# Substitutions in a nanobody against a Vibrio transcriptional regulator

The target is a helix-turn-helix transcriptional regulator from Vibrio, possibly a single domain.

Target sequence: LLFREKLNERKMLSCVVFEKKVYDVVKNDITKKWSLEDVCKLTYTSESTLKRKLKDTGSSLSKIILNVRINHAANLLKKTRLSVEEVSSQSGFSSSSYFCKKFRERYGLSPMQFRRKFTR

Starting nanobody, numbered sequentially: QVQLQESGGGLVQAGGSLRLSCAASRSLSSISAMNWYRQPPGMQRELVATIWDPRFINYADSVKGRFTISRDRARNTVYLQMNSLKPEDTGVYYCNALLFGSSGGFPIDYWGQGTQVTVSS

Backbone model:
């Protein structure tokens, strides 16, 4: 019983570490159209293993890509005067409306509201 | 290294109220935003309310007018007042602290352990 609990904890920690590994891979080329195959090659895993490990932490490749892109957009809003449309495009989104929706879901503010928080 | 502890969850009848608390291990002035998320049974975790400072408070559409986020800087505590509760508000409620680090870095999320809210019909 205790051994099984320790094994489960090690398995969960391994999945969390793996999720961060995938996150870092995607972060190195944020706008790339990442496929499962691309990420599997860079993480030295099979597609089935990658999917399982991400699912075990409540995630997926598409969710990780979205998170990386939304966080990148936040940095662009803070550091540049690019329009919301250009921030969306430079963060890898093809639809500004989808970008704004997901940005609000992540941060609770619209992109313009977020920018105002970090400007005078 | 922010530790967050939620409290105030429980079982409540539809139409009732609950107040959730989230105690932070460091000053709220050092945290960029405090958030409440919830995870309904079998669903994804979703943002419910956010407070960046008094001027930037926002809510998910599903809870607007019923939920109020607030903070007590002296007690390093953030609250979620939940009124007119509905069965669909059932889920685990998580406190989240969002910190922006050095220039060019991604923000860091800190999570509490969660508190169960169950709304019976």
């Amino acid at each position: 019983l205790l051994f099984r609990e320790k094994l489960n904890e090690r398995k969960m920690l391994s999945c969390v570490v793996f999720e961060k590994k995938v996150y870092d891979v995607v972060k190195n080329d944020i706008t790339k159209k990442w496929s499962l195959e691309d990420v599997c090659k860079l993480t030295y895993t099979s597609e089935s293993t990658l999917k399982r490990k991400l699912k075990d932490t409540g995630s997926s490749l598409s969710k990780i890509i979205l998170n990386v892109r939304i966080n990148h957009a936040a940095n662009l809003l803070k550091k540049t005067r690019l329009s919301v449309e250009e921030v969306s495009s430079q963060s890898g989104f093809s639809s500004s409306s989808y970008f704004c929706k997901k940005f609000r879901e992540r941060y609770g503010l619209s992109p313009m509201q977020f920018r105002r928080k970090f400007t005078r | 290294q922010v530790q967050l502890q939620e409290s105030g969850g429980g079982l409540v009848q539809a139409g009732g109220s609950l107040r959730l608390s989230c105690a932070a291990s460091r000053s709220l002035s050092s945290i960029s935003a405090m958030n409440w998320y919830r995870q309904p049974p079998g669903m994804q975790r979703e943002l419910v309310a956010t407070i960046w400072d008094p001027r930037f408070i926002n809510y998910a559409d599903s809870v607007k007018g019923r939920f109020t986020i607030s903070r007590d800087r002296a007690r390093n505590t953030v609250y979620l007042q939940m009124n007119s509760l509905k069965p669909e508000d059932t889920g685990v409620y998580y406190c989240n602290a969002l910190l922006f680090g050095s220039s060019g870095g991604f923000p860091i999320d800190y999570w509490g352990q969660g508190t169960q809210v169950t709304v019976s019909s």

All structures and outcomes are computed predictions; binding has not been measured.

## 1. F56Y and D109N

In the binder, F56 (CDR2) lies against target L109 and K117, and D109 (CDR3) forms a salt bridge with target R106. F56Y with D109N is predicted to make binding much worse. No reliable pose emerges. Removing the charge that pairs with R106 may contribute, and the starting sequence remains the working design.

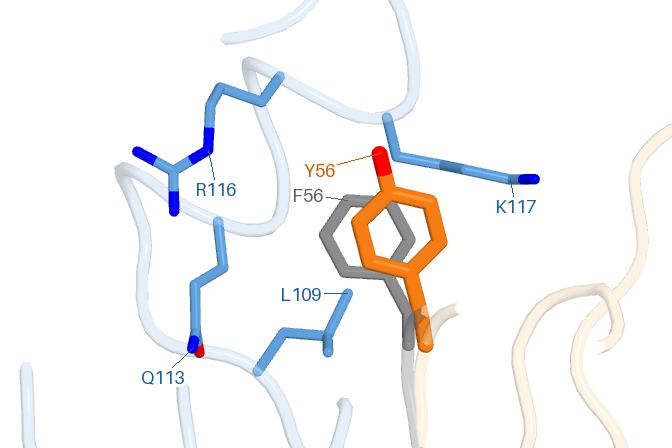
F56Y on the earlier pose near target L109 and K117, with the old side chain gray, the new orange and target residues blue. In every panel, a dashed line is a polar contact in that particular model; some don't hold up in repeat predictions, and the text doesn't count them.

## 2. D53N and F106D

Binder D53 (CDR2) grazes target K117, while F106 (CDR3) contacts target Y23, K27, V68, N71 and H72. D53N with F106D is favorable for predicted binding and becomes the working design. N53 still only grazes K117. D106 touches and hydrogen bonds to Y23 and forms a salt bridge with K27, suggesting that this partly polar patch suits a carboxylate.

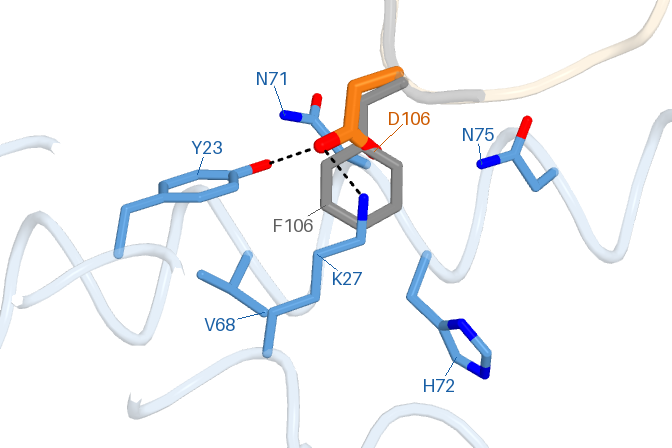
F106D with target Y23, K27 and N71.

## 3. F56T and P107D

Binder F56 contacts target L109, Q113 and K117, and P107 (CDR3) rests against target N71 and Y107. With F56T and P107D, expected affinity is much lower, and both are dropped. The complex is too uncertain to interpret, although a second aspartate beside binder D106 could cause repulsion.

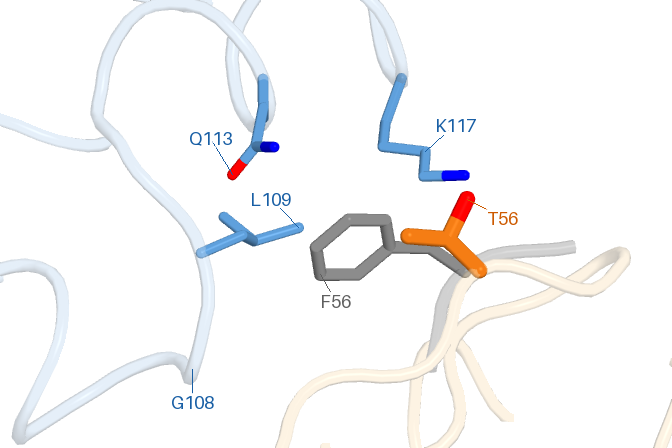
F56T on the earlier pose near target L109, Q113 and K117.

## 4. N53D and F56T

Binder N53 lies at the edge of target K117, which F56 contacts along with L109 and Q113. N53D with F56T is predicted to give better binding, and both enter the working design. The restored D53 makes only marginal contact, while T56 keeps L109 and K117. An aromatic ring thus appears unnecessary at 56, casting suspicion on P107D in design 3.

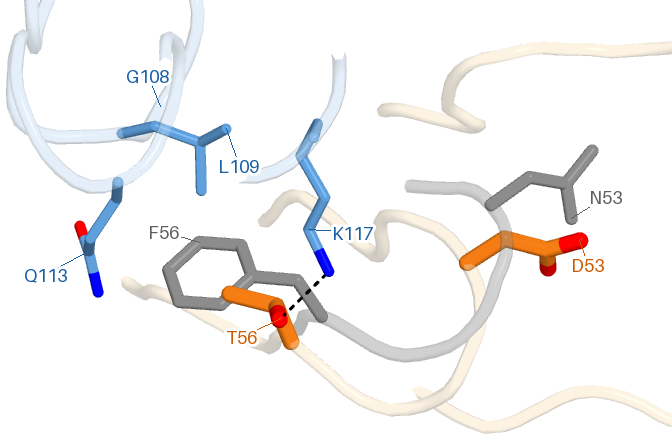
F56T and N53D with target L109, Q113 and K117.

## 5. L98M and P107D

Binder L98 (CDR3) and P107 both touch target Y107. The design with L98M and P107D is probably far looser than the working design in the model, and is discarded. Its placement is unresolved. As in design 3, the new aspartate directly follows binder D106.

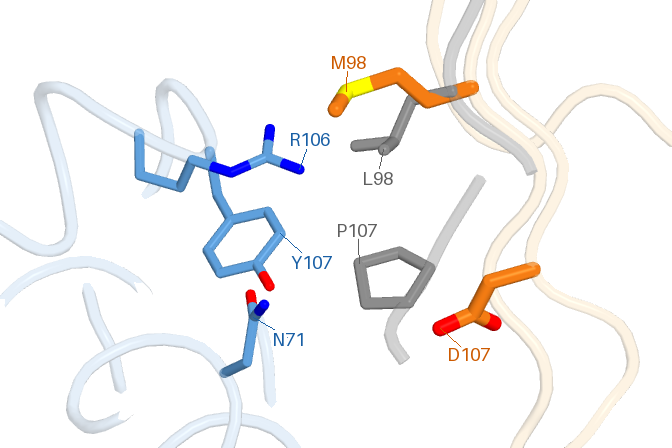
P107D and L98M on the earlier pose near target N71, R106 and Y107.

## 6. T56R and F100L

Binder T56 contacts target L109 and K117, and F100 (CDR3) sits among target K78, Y107, F114 and F118. T56R with F100L makes predicted binding much worse, so neither is kept. No dependable contacts can be assigned. Arginine may be repelled by K117, and leucine may fill the aromatic patch poorly.

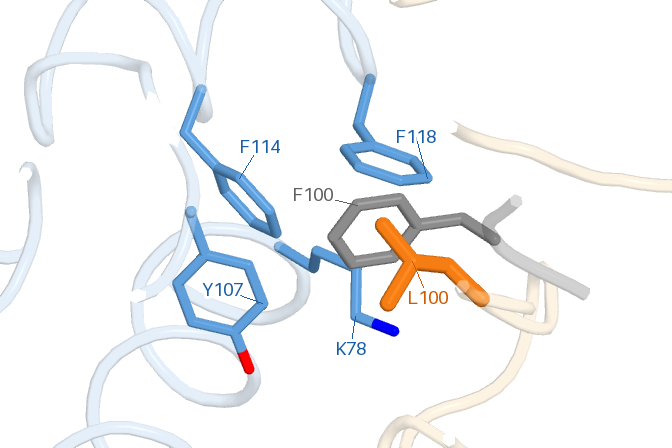
F100L with target K78, Y107, F114 and F118.

## 7. G105S and D106L

Binder G105 (CDR3) brushes target N75, and D106 engages target Y23 and K27. G105S with D106L is strongly unfavorable for computed binding and is set aside. S105 has no stable contact, and L106 touches Y23 and N71 without the hydrogen bond or salt bridge. Binder L47 gains target E105, but P107 loses target Y107, suggesting that serine may alter the loop's shape.

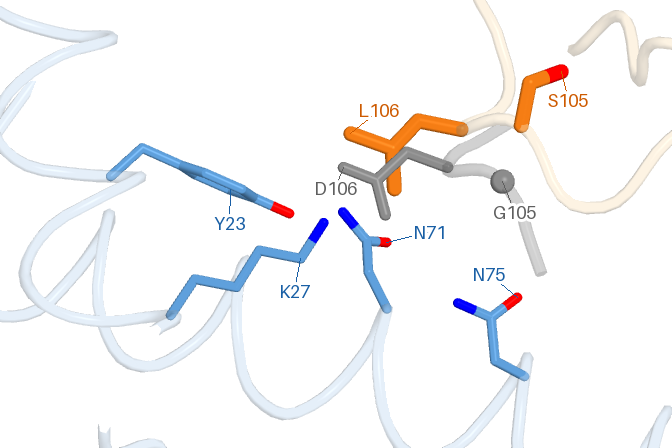
D106L and G105S with target Y23, K27, N71 and N75.

## 8. G104D and D109Q

Binder G104 (CDR3) lightly touches target N75, K78 and K79, while D109 pairs with target R106. Once G104D and D109Q are present, predicted affinity is much lower; neither is retained. The nanobody adopts a different pose, with D104 making no lasting contact and Q109 grazing target L13. The lost salt bridge may have helped to orient it.

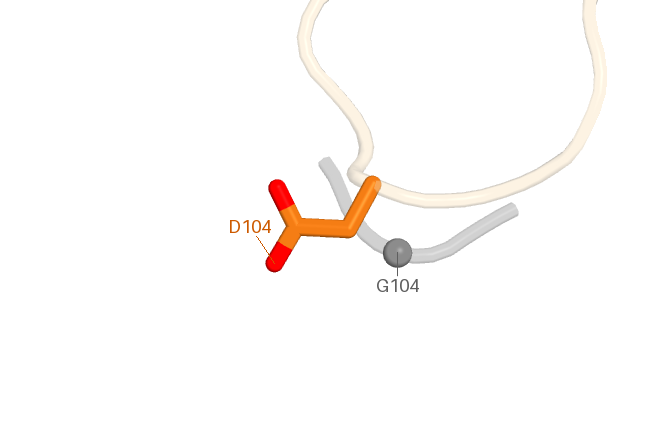
G104D, with the earlier binder superimposed on the new pose.

## 9. W52F and N58D

In CDR2, W52 hydrogen bonds to the backbone of target Y107 and contacts L109, F114, K117 and F118. Binder N58 touches target G108 and hydrogen bonds to its backbone. W52F with N58D is expected to bind far worse and is dropped. The model cannot place it reliably, perhaps because both substitutions remove a side-chain hydrogen bond donor.

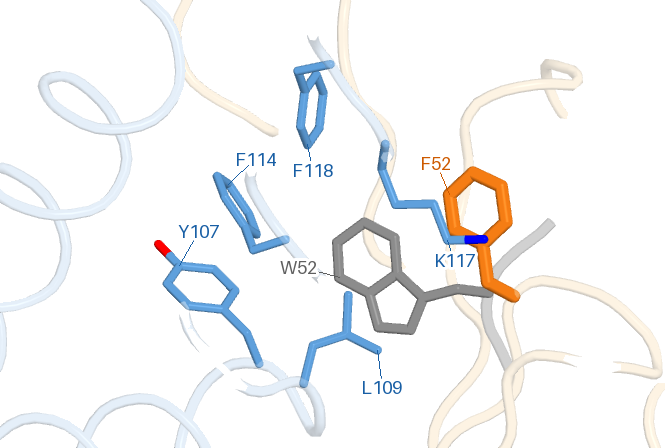
W52F on the earlier pose near target Y107, F114 and F118.

## 10. N58P and S102N

Binder N58 bonds to the target G108 backbone, whereas S102 (CDR3) has no consistent partner. N58P with S102N is predicted to be far looser than the working design, which stands. The pose is uncertain. Proline cannot donate the hydrogen bond and may distort the binder's backbone.

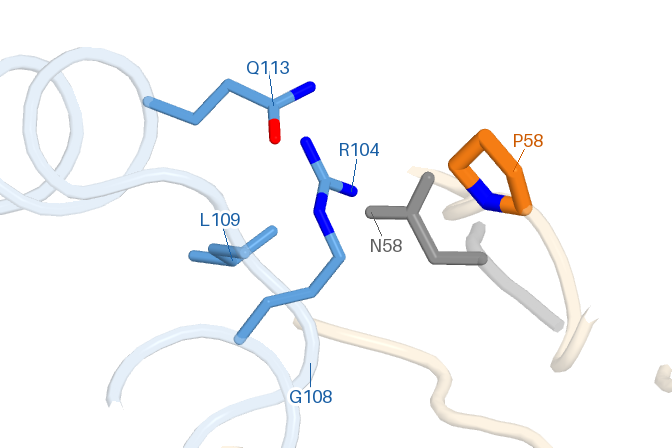
N58P on the earlier pose near target G108 and Q113.

## 11. S102F and D109T

Binder S102 makes no persistent contact, and D109 is paired with target R106. S102F with D109T makes modelled binding much worse and is not adopted. The pose shifts: F102 finds no partner, T109 meets target L13, and binder N58 loses its packing against target G108. Replacing D109 again accompanies a large decline, consistent with a need for its charge.

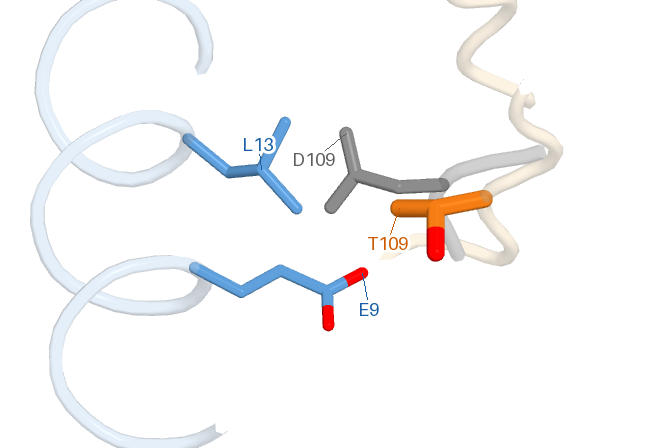
D109T near target E9 and L13, with the earlier binder superimposed on the new pose.

## 12. P54Y and G104L

Binder P54 (CDR2) has no regular target contact, and G104 skims target N75, K78 and K79. P54Y with G104L is highly unfavorable for predicted binding, and both are discarded. Y54 reaches target K117, and L104 touches K79 and makes a backbone hydrogen bond to N75, while binder T56 loses target L109. These contacts do not explain so large a decline.

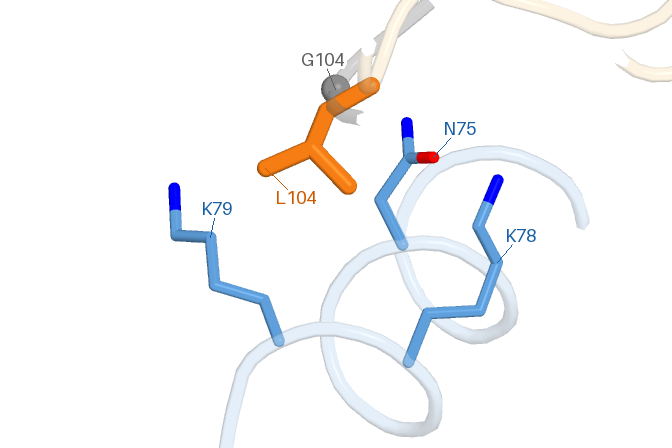
G104L with target N75, K78 and K79.

## 13. P54L and D106E

Binder P54 lacks a stable partner, while D106 bonds to target Y23 and K27. With P54L and D106E, expected affinity is much lower, leaving the working design unchanged. No trustworthy pose results. Glutamate preserves the charge, so its extra length or the loss of proline's rigidity may be responsible.

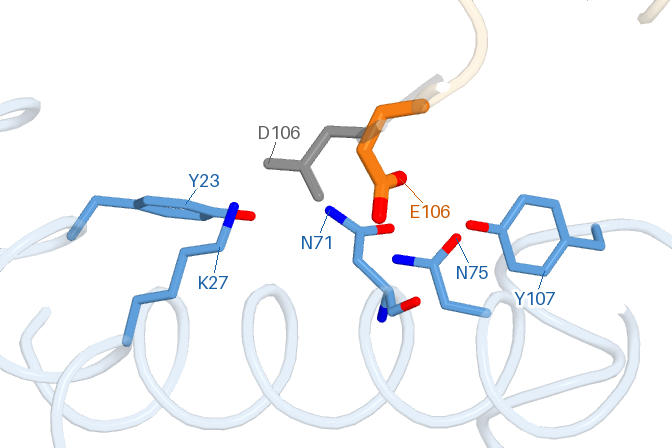
D106E on the earlier pose near target Y23 and K27.

## 14. D106L and P107D

Binder D106 engages target Y23 and K27, and P107 lies against target N71 and Y107. D106L with P107D is predicted to bind better and becomes the working design.

In a shifted pose, L106 contacts Y23, while D107 hydrogen bonds to N71 and Y107, touches Y107 and forms a salt bridge with target R106. Binder N58 gains a hydrogen bond to target Q113, and the binder G101 backbone gains one to N71. These gains apparently outweigh binder R55 approaching the like-charged target R120, N58 losing its packing against target G108, and F100 losing target K78 and F118. Both substitutions accompany declines in designs 3, 5 or 7, so moving the acid along the loop may work where adding or removing one does not.

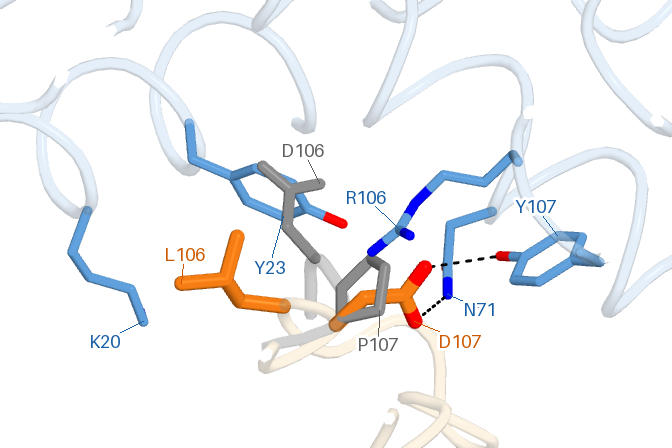
P107D and D106L near target Y23, N71, R106 and Y107, with the earlier binder superimposed on the new pose.

## 15. N58R and F100D

Binder N58 hydrogen bonds to target G108 and Q113, and F100 contacts target A74, Y107 and F114. N58R with F100D is probably far looser in the model and is dropped. Its contacts cannot be determined. Aspartate would put a charge into a nonpolar patch, and arginine may be too long for the bonds that asparagine makes.

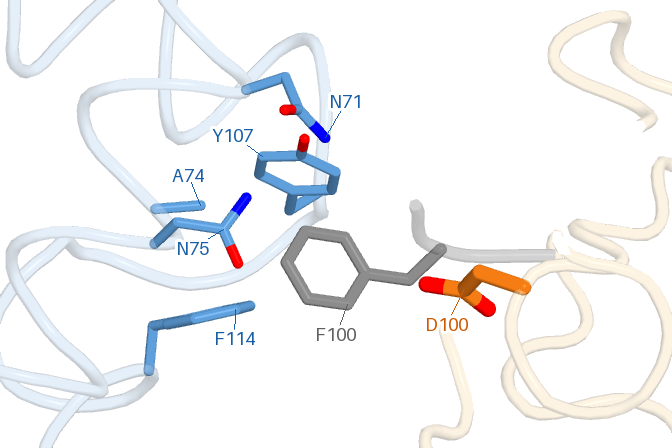
F100D on the earlier pose near target A74, Y107 and F114.

## 16. I31S and L98M

Binder I31 (CDR1) has no sustained contact, and L98 touches target Y107. I31S with L98M leaves predicted binding about the same, so the working design stands. S31 grazes target F118, M98 keeps Y107, and binder K64 no longer lies near the like-charged target R104. Methionine appears tolerated, again implicating P107D in design 5.

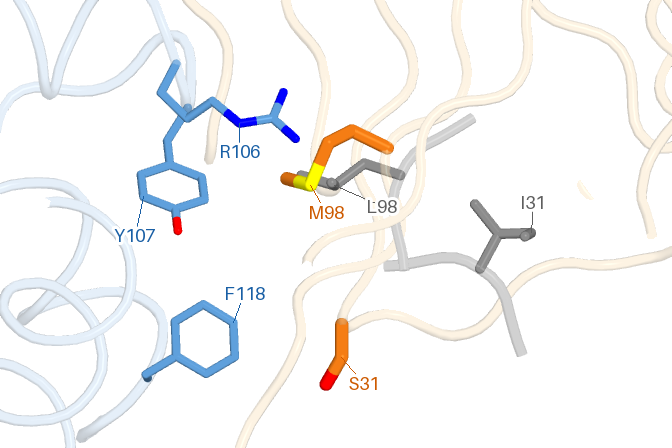
L98M and I31S with target R106, Y107 and F118.

## 17. T50S and G104I

Binder T50 (CDR2) rests against target G108, and the G104 backbone hydrogen bonds to target K27. T50S with G104I is strongly unfavorable for computed binding, and neither is kept. The pose is unresolved. Serine removes a methyl group near G108, and isoleucine may restrict a turn that glycine permits.

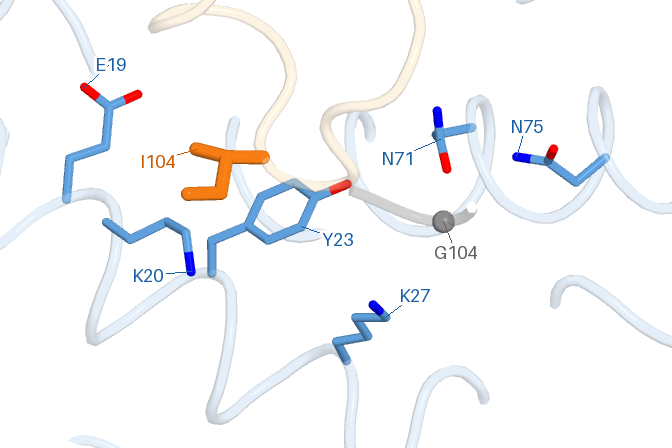
G104I on the earlier pose near target Y23 and K27.

## Final design and target preferences

Design 14 is the best overall. It carries F56T, F106L and P107D, has a confidently modelled interface, and is predicted to bind far better than the starting nanobody.

Final sequence: QVQLQESGGGLVQAGGSLRLSCAASRSLSSISAMNWYRQPPGMQRELVATIWDPRTINYADSVKGRFTISRDRARNTVYLQMNSLKPEDTGVYYCNALLFGSSGGLDIDYWGQGTQVTVSS

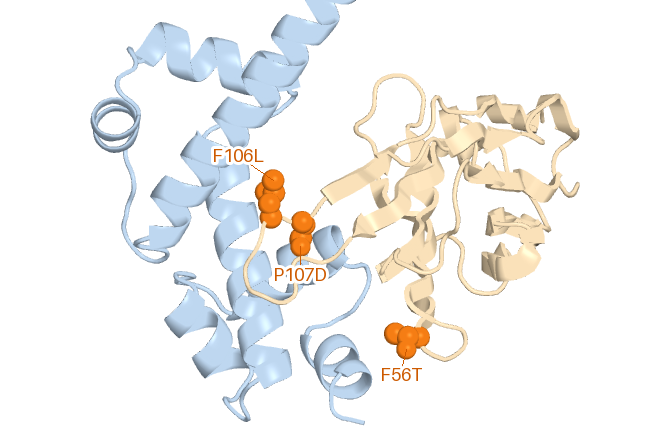
The final complex, with the target pale blue, the binder pale orange and side chains that differ from the start as orange spheres.

The predictions favor aromatic residues at binder W52 and F100, against the helical surface around target Y107 and F114. W52 and N58 also donate hydrogen bonds to the backbone of target Y107 and G108. Threonine suffices at binder 56, and leucine or methionine at 98.

Acids suit the target's basic residues: binder D107 and D109 pair with R106, and D53 with K117 in the final model. Leucine at binder 106 contacts target Y23, while the backbones of binder G101, G104 and G105 bond to target N71, N75, K27 and Y23.

The predictions disfavor adjacent aspartates at binder 106 and 107, loss of the charge at 109, and replacement of W52, P54, N58, F100, G104 or G105. Because every design combines two substitutions, these preferences for individual positions remain inferences.